The binder covers a surface formed by a helix near the target's C-terminus, the strands beside it, and a helix and loop earlier in the chain. The target is an ArsR family transcriptional regulator from Haloferacales, possibly just one domain of it.

Target sequence: MTGKQESMSTGDRDTDEELVSLLDDRYAREILVETREEPRSADALSEACDASASTIYRRIERLRKHDLLEGQQRLDPDGHHYEVYAARLRKVTIELTPDGFTVTVDCEEDEETAADRFTSLYEELSGT

Starting design, an 85-residue minibinder: SLRRRLERALKRLVEVIEEIKERMRREEEEGLEPELDEEEFRRIFKQAYSDYVRFERKGRKSERDYRRLISNFERYIREFRRLLQ

Structure prediction before any mutation:
Amino acid sequence: MTGKQESMSTGDRDTDEELVSLLDDRYAREILVETREEPRSADALSEACDASASTIYRRIERLRKHDLLEGQQRLDPDGHHYEVYAARLRKVTIELTPDGFTVTVDCEEDEETAADRFTSLYEELSGT
Amino acid sequence: SLRRRLERALKRLVEVIEEIKERMRREEEEGLEPELDEEEFRRIFKQAYSDYVRFERKGRKSERDYRRLISNFERYIREFRRLLQ
């Protein structure tokens, strides 16, 4: 699945510091790696990273705040909703300019995947 | 890779489901007696979706898990195509 790339310059020193701090976090990086090729639930990430659910949710919250991770709704066969997460981050560029360091983030634009369509079709079938 | 093969199988599965959905819509609009077995369609669809959700929620996925789901999706595609005949 290919999507459009989105490039954003933060331009805010506090936001740059938060972003760099987040990328320095081992679990945040592992979550991004695990969700790069396919969406994963929080339970799946907890298993893959050998981390508690609270640890995973805390990092998911931070990653979503910076738009590096996207949540997608799924419906189980019994009609209960659950969420899976997909990495949006593709590249971070740190550049030394005359005004100091700037941080640029390139992210994947949202596109409907086959999995998203499958879920939508099933929701239609079950009347949700 | 197995991930790519699974994605392609899922795309094909979605395509045939869309095809069945369109045929059911056309039959309804024309007032025709339905030729497609909707009960069987719904049963197979639920089976396919259940298999997918179970796979997606596993934290660790083996090569065997991927191959099994791909094989099941290919079987479901054949079953759906029989419904379209």

The binder meets this surface with its first two helices and the loop that follows. All structures and binding effects described here are computed predictions, not measurements. Each variant is compared with the parent sequence, the best design up to that point. Substitutions are always in the binder, and their contact partners belong to the target.

The first variant combines E18D and F45L. Glu18, in helix 1, forms a salt bridge with target Arg117 and touches Leu121; Phe45, in helix 2, lies against target Phe118, Leu121, Tyr122 and Leu125. The score is essentially unchanged, and the parent stays. Asp18 keeps glutamate's contacts, while Leu45 reaches only Tyr122 and Leu125, suggesting that the ring is dispensable.

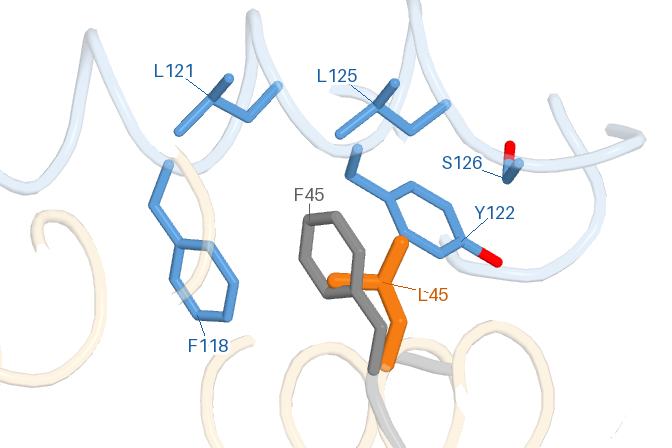
F45L beside target Phe118, Leu121, Tyr122 and Leu125, with the old side chain gray, the new one orange and target residues blue. Throughout, dashed lines are the polar contacts of just the one model drawn; the discussion ignores those that don't recur across predictions.

Next, F45L is joined by K11E and G59V. Lys11 only grazes target Ala114, and the loop residue Gly59 makes a backbone hydrogen bond to Glu47. The result is a large predicted gain, and this variant becomes the parent sequence. Val59 rests against target Ala44 and Glu47, its backbone bonding to Arg40. Leu45 adds Ser126, and Glu11 remains peripheral. Valine's added nonpolar surface is a plausible cause, though its effect is not isolated.

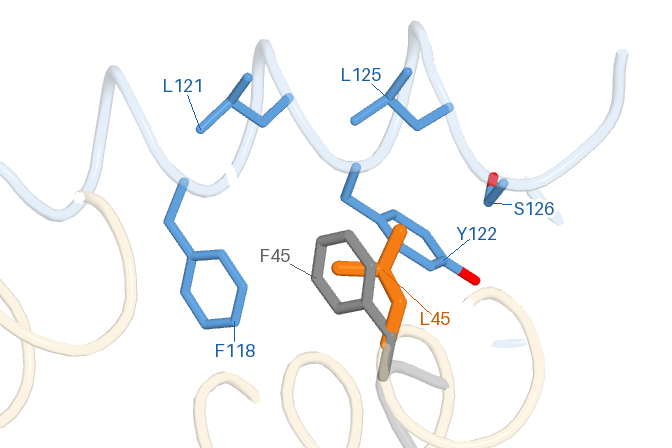
F45L with target Phe118, Leu121, Tyr122, Leu125 and Ser126.

V14A, F41W and A48Y change a valine lying against target Arg117 and Phe118, a phenylalanine touching Leu125, and an alanine at the edge of Phe118. The variant is far inferior by the score and is dropped. It yields no reliable pose, so lost packing at 14 and crowding by the larger rings are only possibilities.

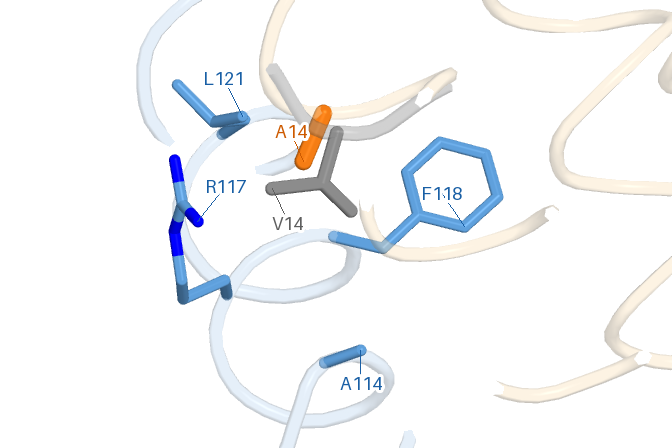
V14A with target Ala114, Arg117, Phe118 and Leu121.

L10I, L13V and A48K surround target Phe118, which both leucines contact and Ala48 brushes; Leu10 also covers Ala114 and Ala115. The combination is computed to be strongly unfavorable. Ile10 loses Phe118, Val13 hardly reaches it, and Lys48 finds no lasting partner. The beta-branched replacements probably cover the ring less well than leucine.

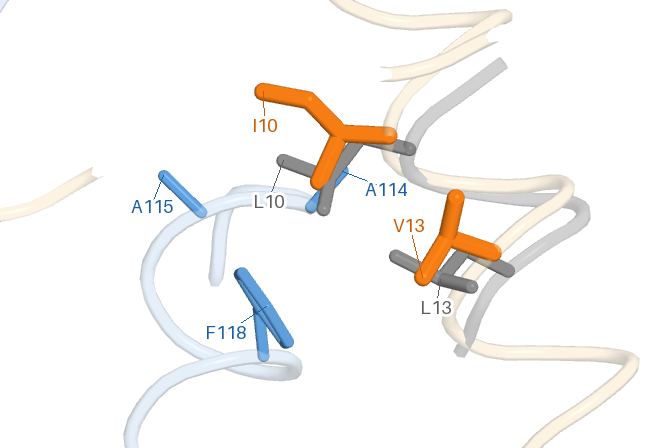
L10I and L13V with target Ala114, Ala115 and Phe118.

Another variant pairs I17L with Y52W. Ile17 touches target Phe118 and Leu121, and Tyr52 touches Ala115 and Phe118. A predicted loss follows, leaving the parent in place. Both new residues keep the same partners, so the contacts offer little explanation, although binder Lys21 no longer rests against target Glu124.

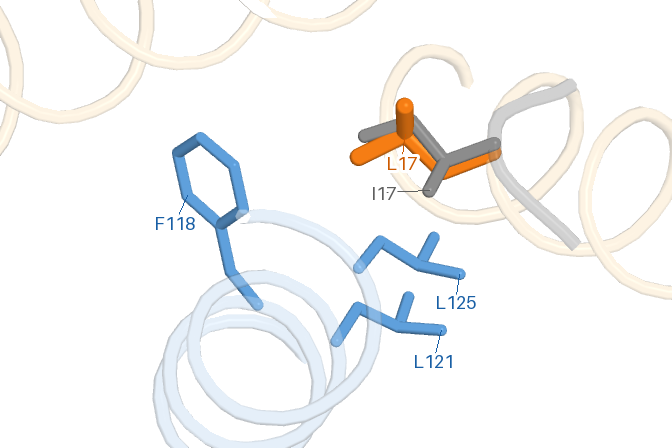
I17L with target Phe118, Leu121 and Leu125.

Y52F and R57Y both lie in helix 2, where Tyr52 meets target Ala115 and Phe118, and Arg57 leans on and hydrogen-bonds to Tyr82. This variant is superior by the score, and both substitutions are carried forward. Phe52 adds contact with target Arg74, while Tyr57 turns to Ser41 and Asp43, hydrogen-bonding to the latter. A fully nonpolar ring may suit the first site and a hydroxyl-bearing ring the second.

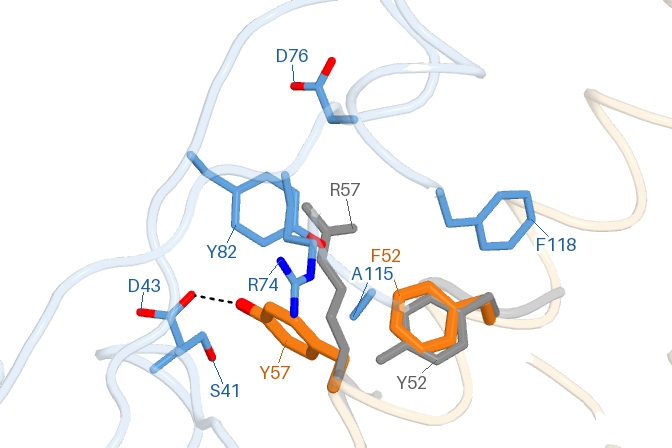
R57Y and Y52F with target Ser41, Asp43, Arg74, Tyr82, Ala115 and Phe118.

I17K and V59R introduce positive charges. In the parent, Ile17 sits against target Phe118 and Leu121, and Val59 against Ala44, Glu47 and Ala48. The predicted loss is large. Arg59 forms salt bridges with target Asp43 and Glu47 but gives up the alanines and the backbone bond to Arg40. Lys17 keeps its hydrophobic neighbors, likely a costly setting for a charge.

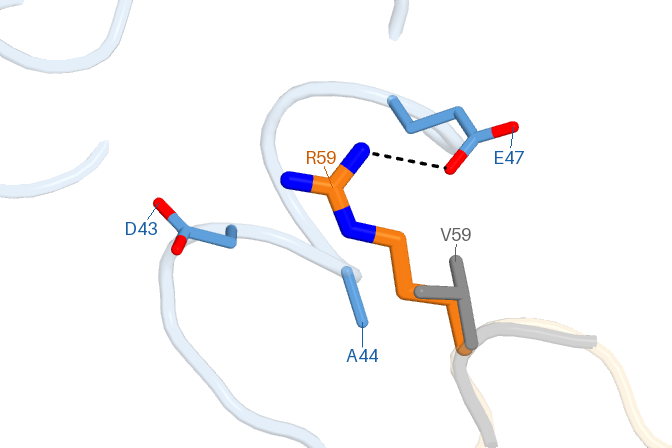
V59R with target Asp43, Ala44 and Glu47, the old binder laid onto the new pose.

E18D comes next with two reversions, Y57R and V59G. Glu18 touches target Leu121, Tyr57 bonds to Asp43, and Val59 covers Ala44, Glu47 and Ala48. By the score, the variant is far inferior. Asp18 and Arg57 form salt bridges with target Arg117 and Asp43, respectively, but Gly59 has only a backbone bond to Glu47. Since E18D appeared earlier without apparent cost, the reversions are the likelier cause.

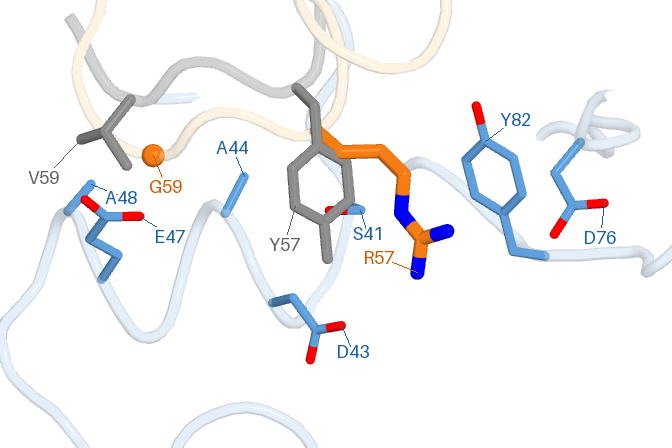
Y57R and V59G with target Ser41, Asp43, Ala44, Glu47, Ala48 and Tyr82.

F52Y and Y57F move a hydroxyl from one ring to the other. Phe52 contacts target Arg74, Ala115 and Phe118, and Tyr57 contacts Ser41 and Asp43. The exchange is computed to be very unfavorable. Tyr52 retains only Phe118, while Phe57, unable to bond to Asp43, shifts to Asp76, Pro77 and Tyr82. Hydroxyl placement seems to matter, at one site or both.

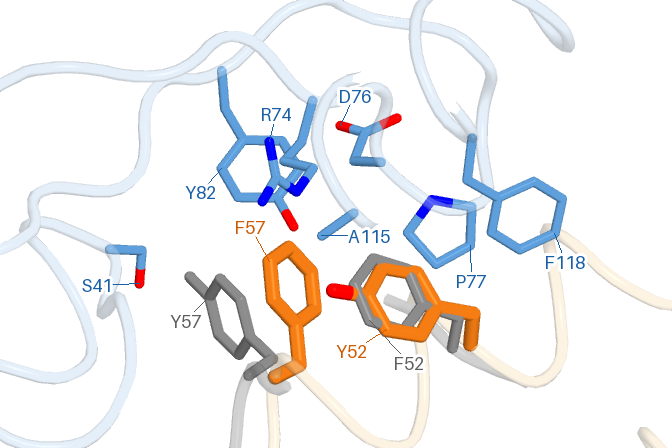
Y57F and F52Y with target Ser41, Arg74, Asp76, Pro77, Tyr82, Ala115 and Phe118.

R42T, F52M and E56L run along helix 2. Arg42 bonds to the backbone of target Leu125 and touches Ser126, while Phe52 rests against Arg74 and Glu56 forms a salt bridge with it. Together they bring a large predicted loss. Thr42 has no stable contact, Met52 loses Arg74, and Leu56 touches Arg74 without pairing its charge. A new backbone bond from Leu56 to target Tyr82 apparently does not compensate.

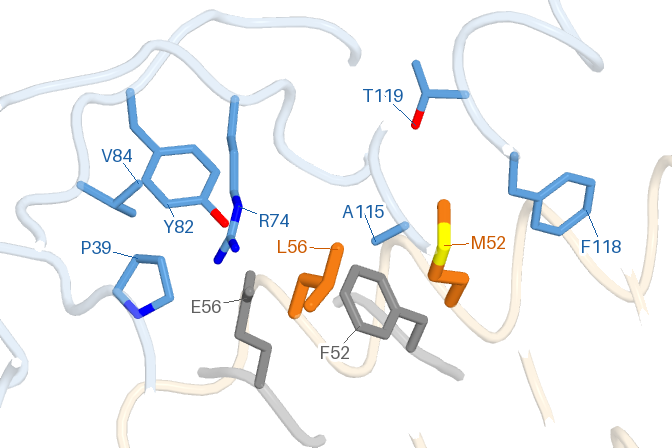
F52M and E56L with target Arg74, Tyr82, Ala115 and Phe118.

Y49N and F52N replace rings beside target Phe118. Tyr49 also lies against Leu75, Thr119 and Tyr122, hydrogen-bonding to Thr119 and the Leu75 backbone; Phe52 reaches Arg74 and Ala115. The variant proves far inferior by the score. Asn49 keeps only Phe118 and Tyr122, and Asn52 only Phe118. Asparagine is probably too small and polar for this space between the target's helix and strand.

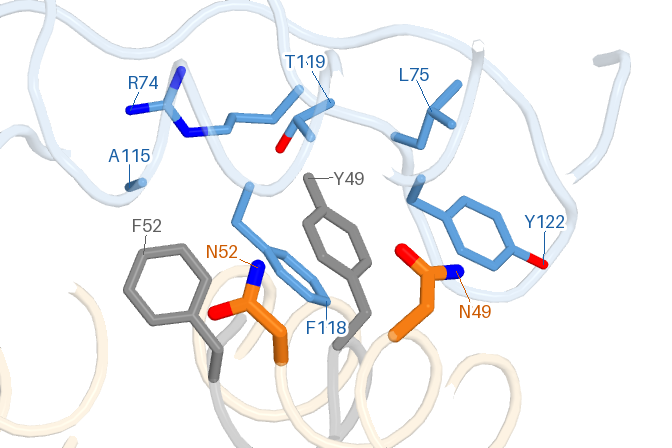
Y49N and F52N with target Arg74, Leu75, Ala115, Phe118, Thr119 and Tyr122.

With L10K, F41W and K58E, the residues replaced are Leu10, against target Ala114, Ala115 and Phe118; Phe41, against Leu125; and Lys58, just within reach of Arg40. There is a large predicted loss, and the binder cannot be placed with confidence. Lysine may suit the nonpolar site at 10 poorly, but F41W is also suspect, having appeared in an earlier variant without a dependable pose.

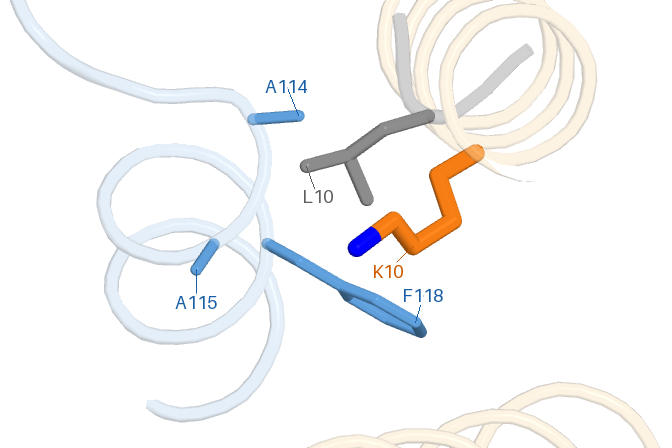
L10K with target Ala114, Ala115 and Phe118.

L10M, I17F and Y49F alter residues that all contact target Phe118, with Tyr49 also bonding to Leu75 and Thr119. The set is computed to be unfavorable. All keep their packing partners, but Phe49 cannot make tyrosine's hydrogen bonds. The missing hydroxyl is a likely contributor, though the helix 1 substitutions may share the cost.

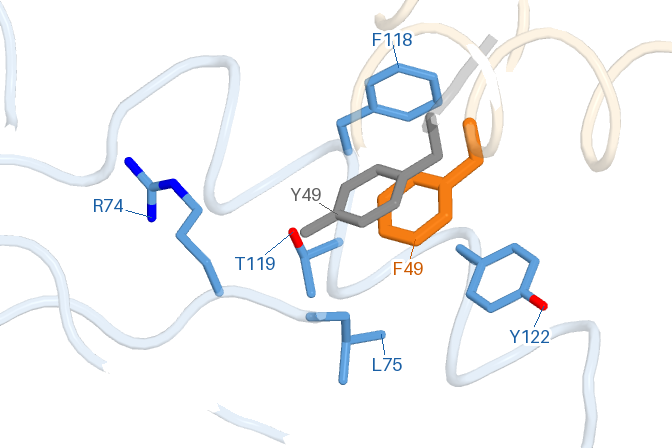
Y49F with target Leu75, Phe118, Thr119 and Tyr122.

L45A, Y49V and E56A shorten side chains in helix 2. Leu45 meets target Tyr122, Leu125 and Ser126, Tyr49 spans Leu75 to Tyr122, and Glu56 pairs with Arg74. The score shows this variant to be far inferior. The pose moves, Ala45 and Ala56 scarcely reach the target, and Val49 holds only Phe118 and Tyr122. The helix seems to need longer side chains to stay seated.

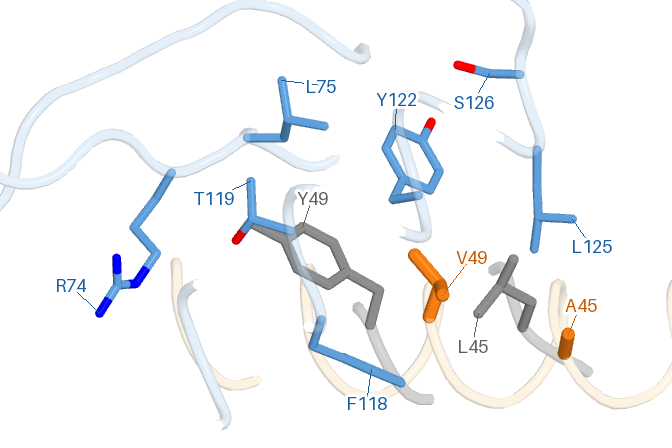
Y49V and L45A with target Leu75, Phe118, Thr119, Tyr122, Leu125 and Ser126.

E56A is also tried with L10F and E11Q. Glu56 pairs with target Arg74, Leu10 covers Ala114, Ala115 and Phe118, and Glu11 skims Ala114. These substitutions are computed to be highly unfavorable. No trustworthy pose emerges, so crowding at 10 and removal of the salt bridge remain conjectures.

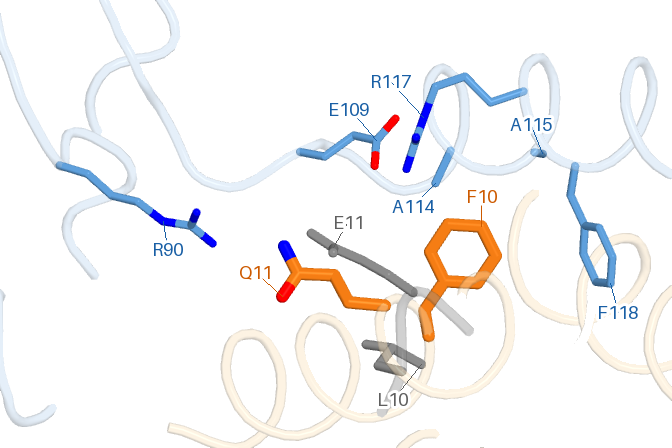
L10F and E11Q with target Ala114, Ala115, Arg117 and Phe118.

E11R and L45R replace the glutamate bordering target Ala114 and the leucine against Tyr122, Leu125 and Ser126. The outcome is a large predicted loss. Arg11 remains marginal. Arg45 touches Leu125 and bonds to its backbone but loses Tyr122 and Ser126, while binder Arg42 loses its own bond to Leu125. The charged side chain may disrupt both packing and its neighbor's bonding.

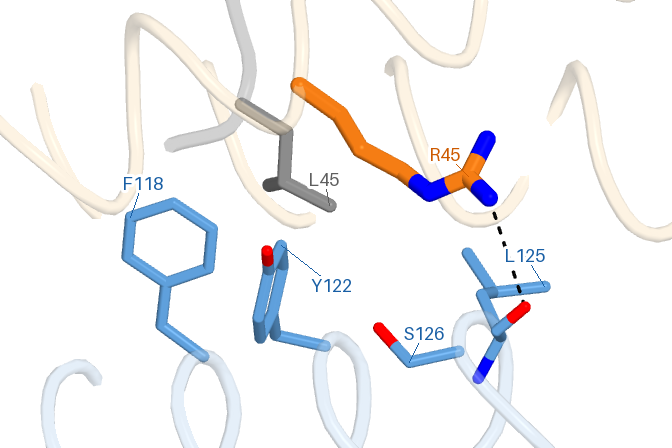
L45R with target Tyr122, Leu125 and Ser126.

E11R is then combined with L45E and V59T. Again Glu11 borders target Ala114 and Leu45 meets Tyr122, Leu125 and Ser126, while Val59 covers Ala44, Glu47 and Ala48. This variant is much inferior by the score. Glu45 keeps only Leu125. Thr59 touches Ala44 and bonds to Glu47 but loses Ala48 and Arg40. Position 45 seems to suit neither charge, although E11R accompanies both tests.

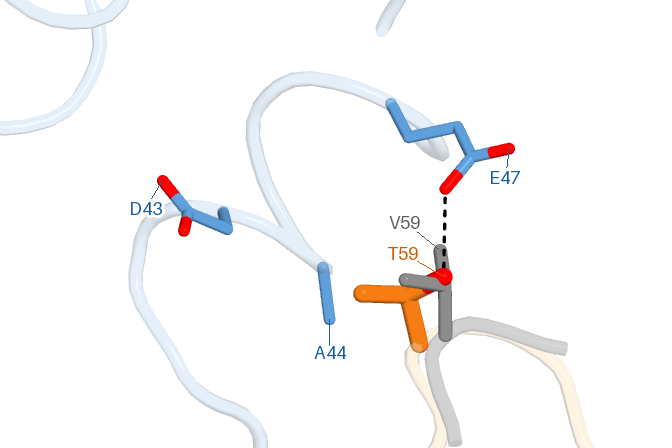
V59T with target Asp43, Ala44 and Glu47, the old binder laid onto the new pose.

R42Q, V59H and K61N act on Arg42, bonded to the target's Leu125 backbone; Val59, over Ala44, Glu47 and Ala48; and Lys61, which forms a salt bridge with Glu38 near the like charge of Arg40. A large loss is predicted. Gln42 keeps the backbone bond and adds one to Gly127, but His59 loses Ala44 and Asn61 has no steady partner. The contacts suggest that the cost lies in the binder's loop.

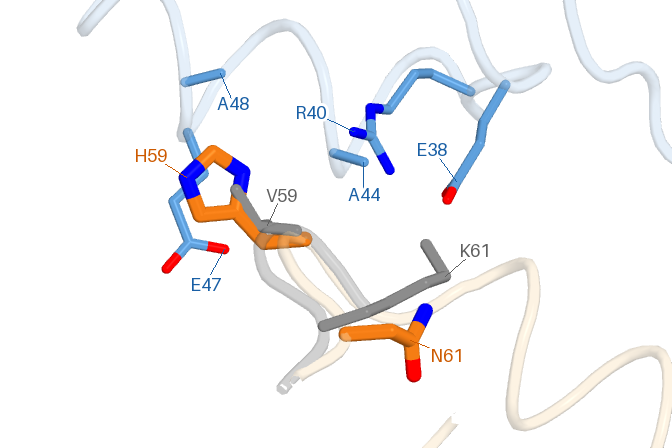
V59H and K61N with target Glu38, Arg40, Ala44, Glu47 and Ala48.

The best design overall carries K11E, F45L, Y52F, R57Y and G59V. It is far superior to the starting design by the score, and its interface is predicted with confidence.

Final sequence: SLRRRLERALERLVEVIEEIKERMRREEEEGLEPELDEEEFRRILKQAYSDFVRFEYKVRKSERDYRRLISNFERYIREFRRLLQ

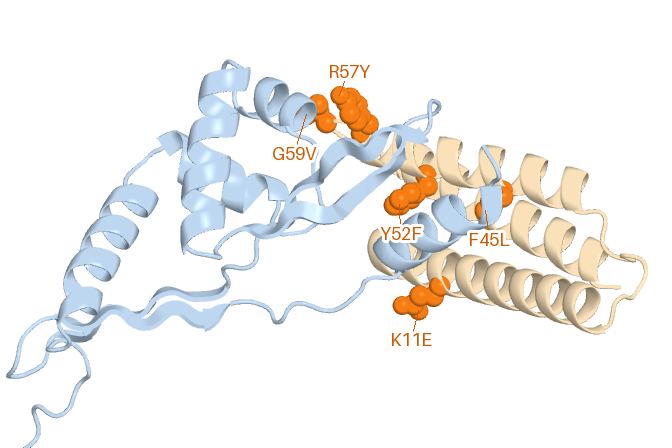
The final complex, with the target pale blue, the binder pale orange and side chains that differ from the start shown as orange spheres.

The predictions favor nonpolar cover for the target's C-terminal helix, though the substitutions came in groups and individual preferences are inferred. Binder Leu10, Leu13, Val14, Ile17 and Phe52 surround target Phe118, while Phe41 and Leu45 cover Leu125. Position 49 favors tyrosine, whose ring packs broadly and whose hydroxyl can bond to target Thr119 and the Leu75 backbone. Position 59 favors a compact nonpolar residue, valine, over target Ala44 and Ala48.

Around this core, the favored design matches polar groups to their partners: binder Tyr57 to target Asp43, Glu56 to Arg74, Lys21 to Glu124, Lys61 to Glu38, and Arg42 to the Leu125 backbone. The predictions argue against charges at binder positions 10, 17 and 45, tryptophan at 41, small residues at 49, replacing the plain ring at 52, and trading nonpolar packing for extra salt bridges.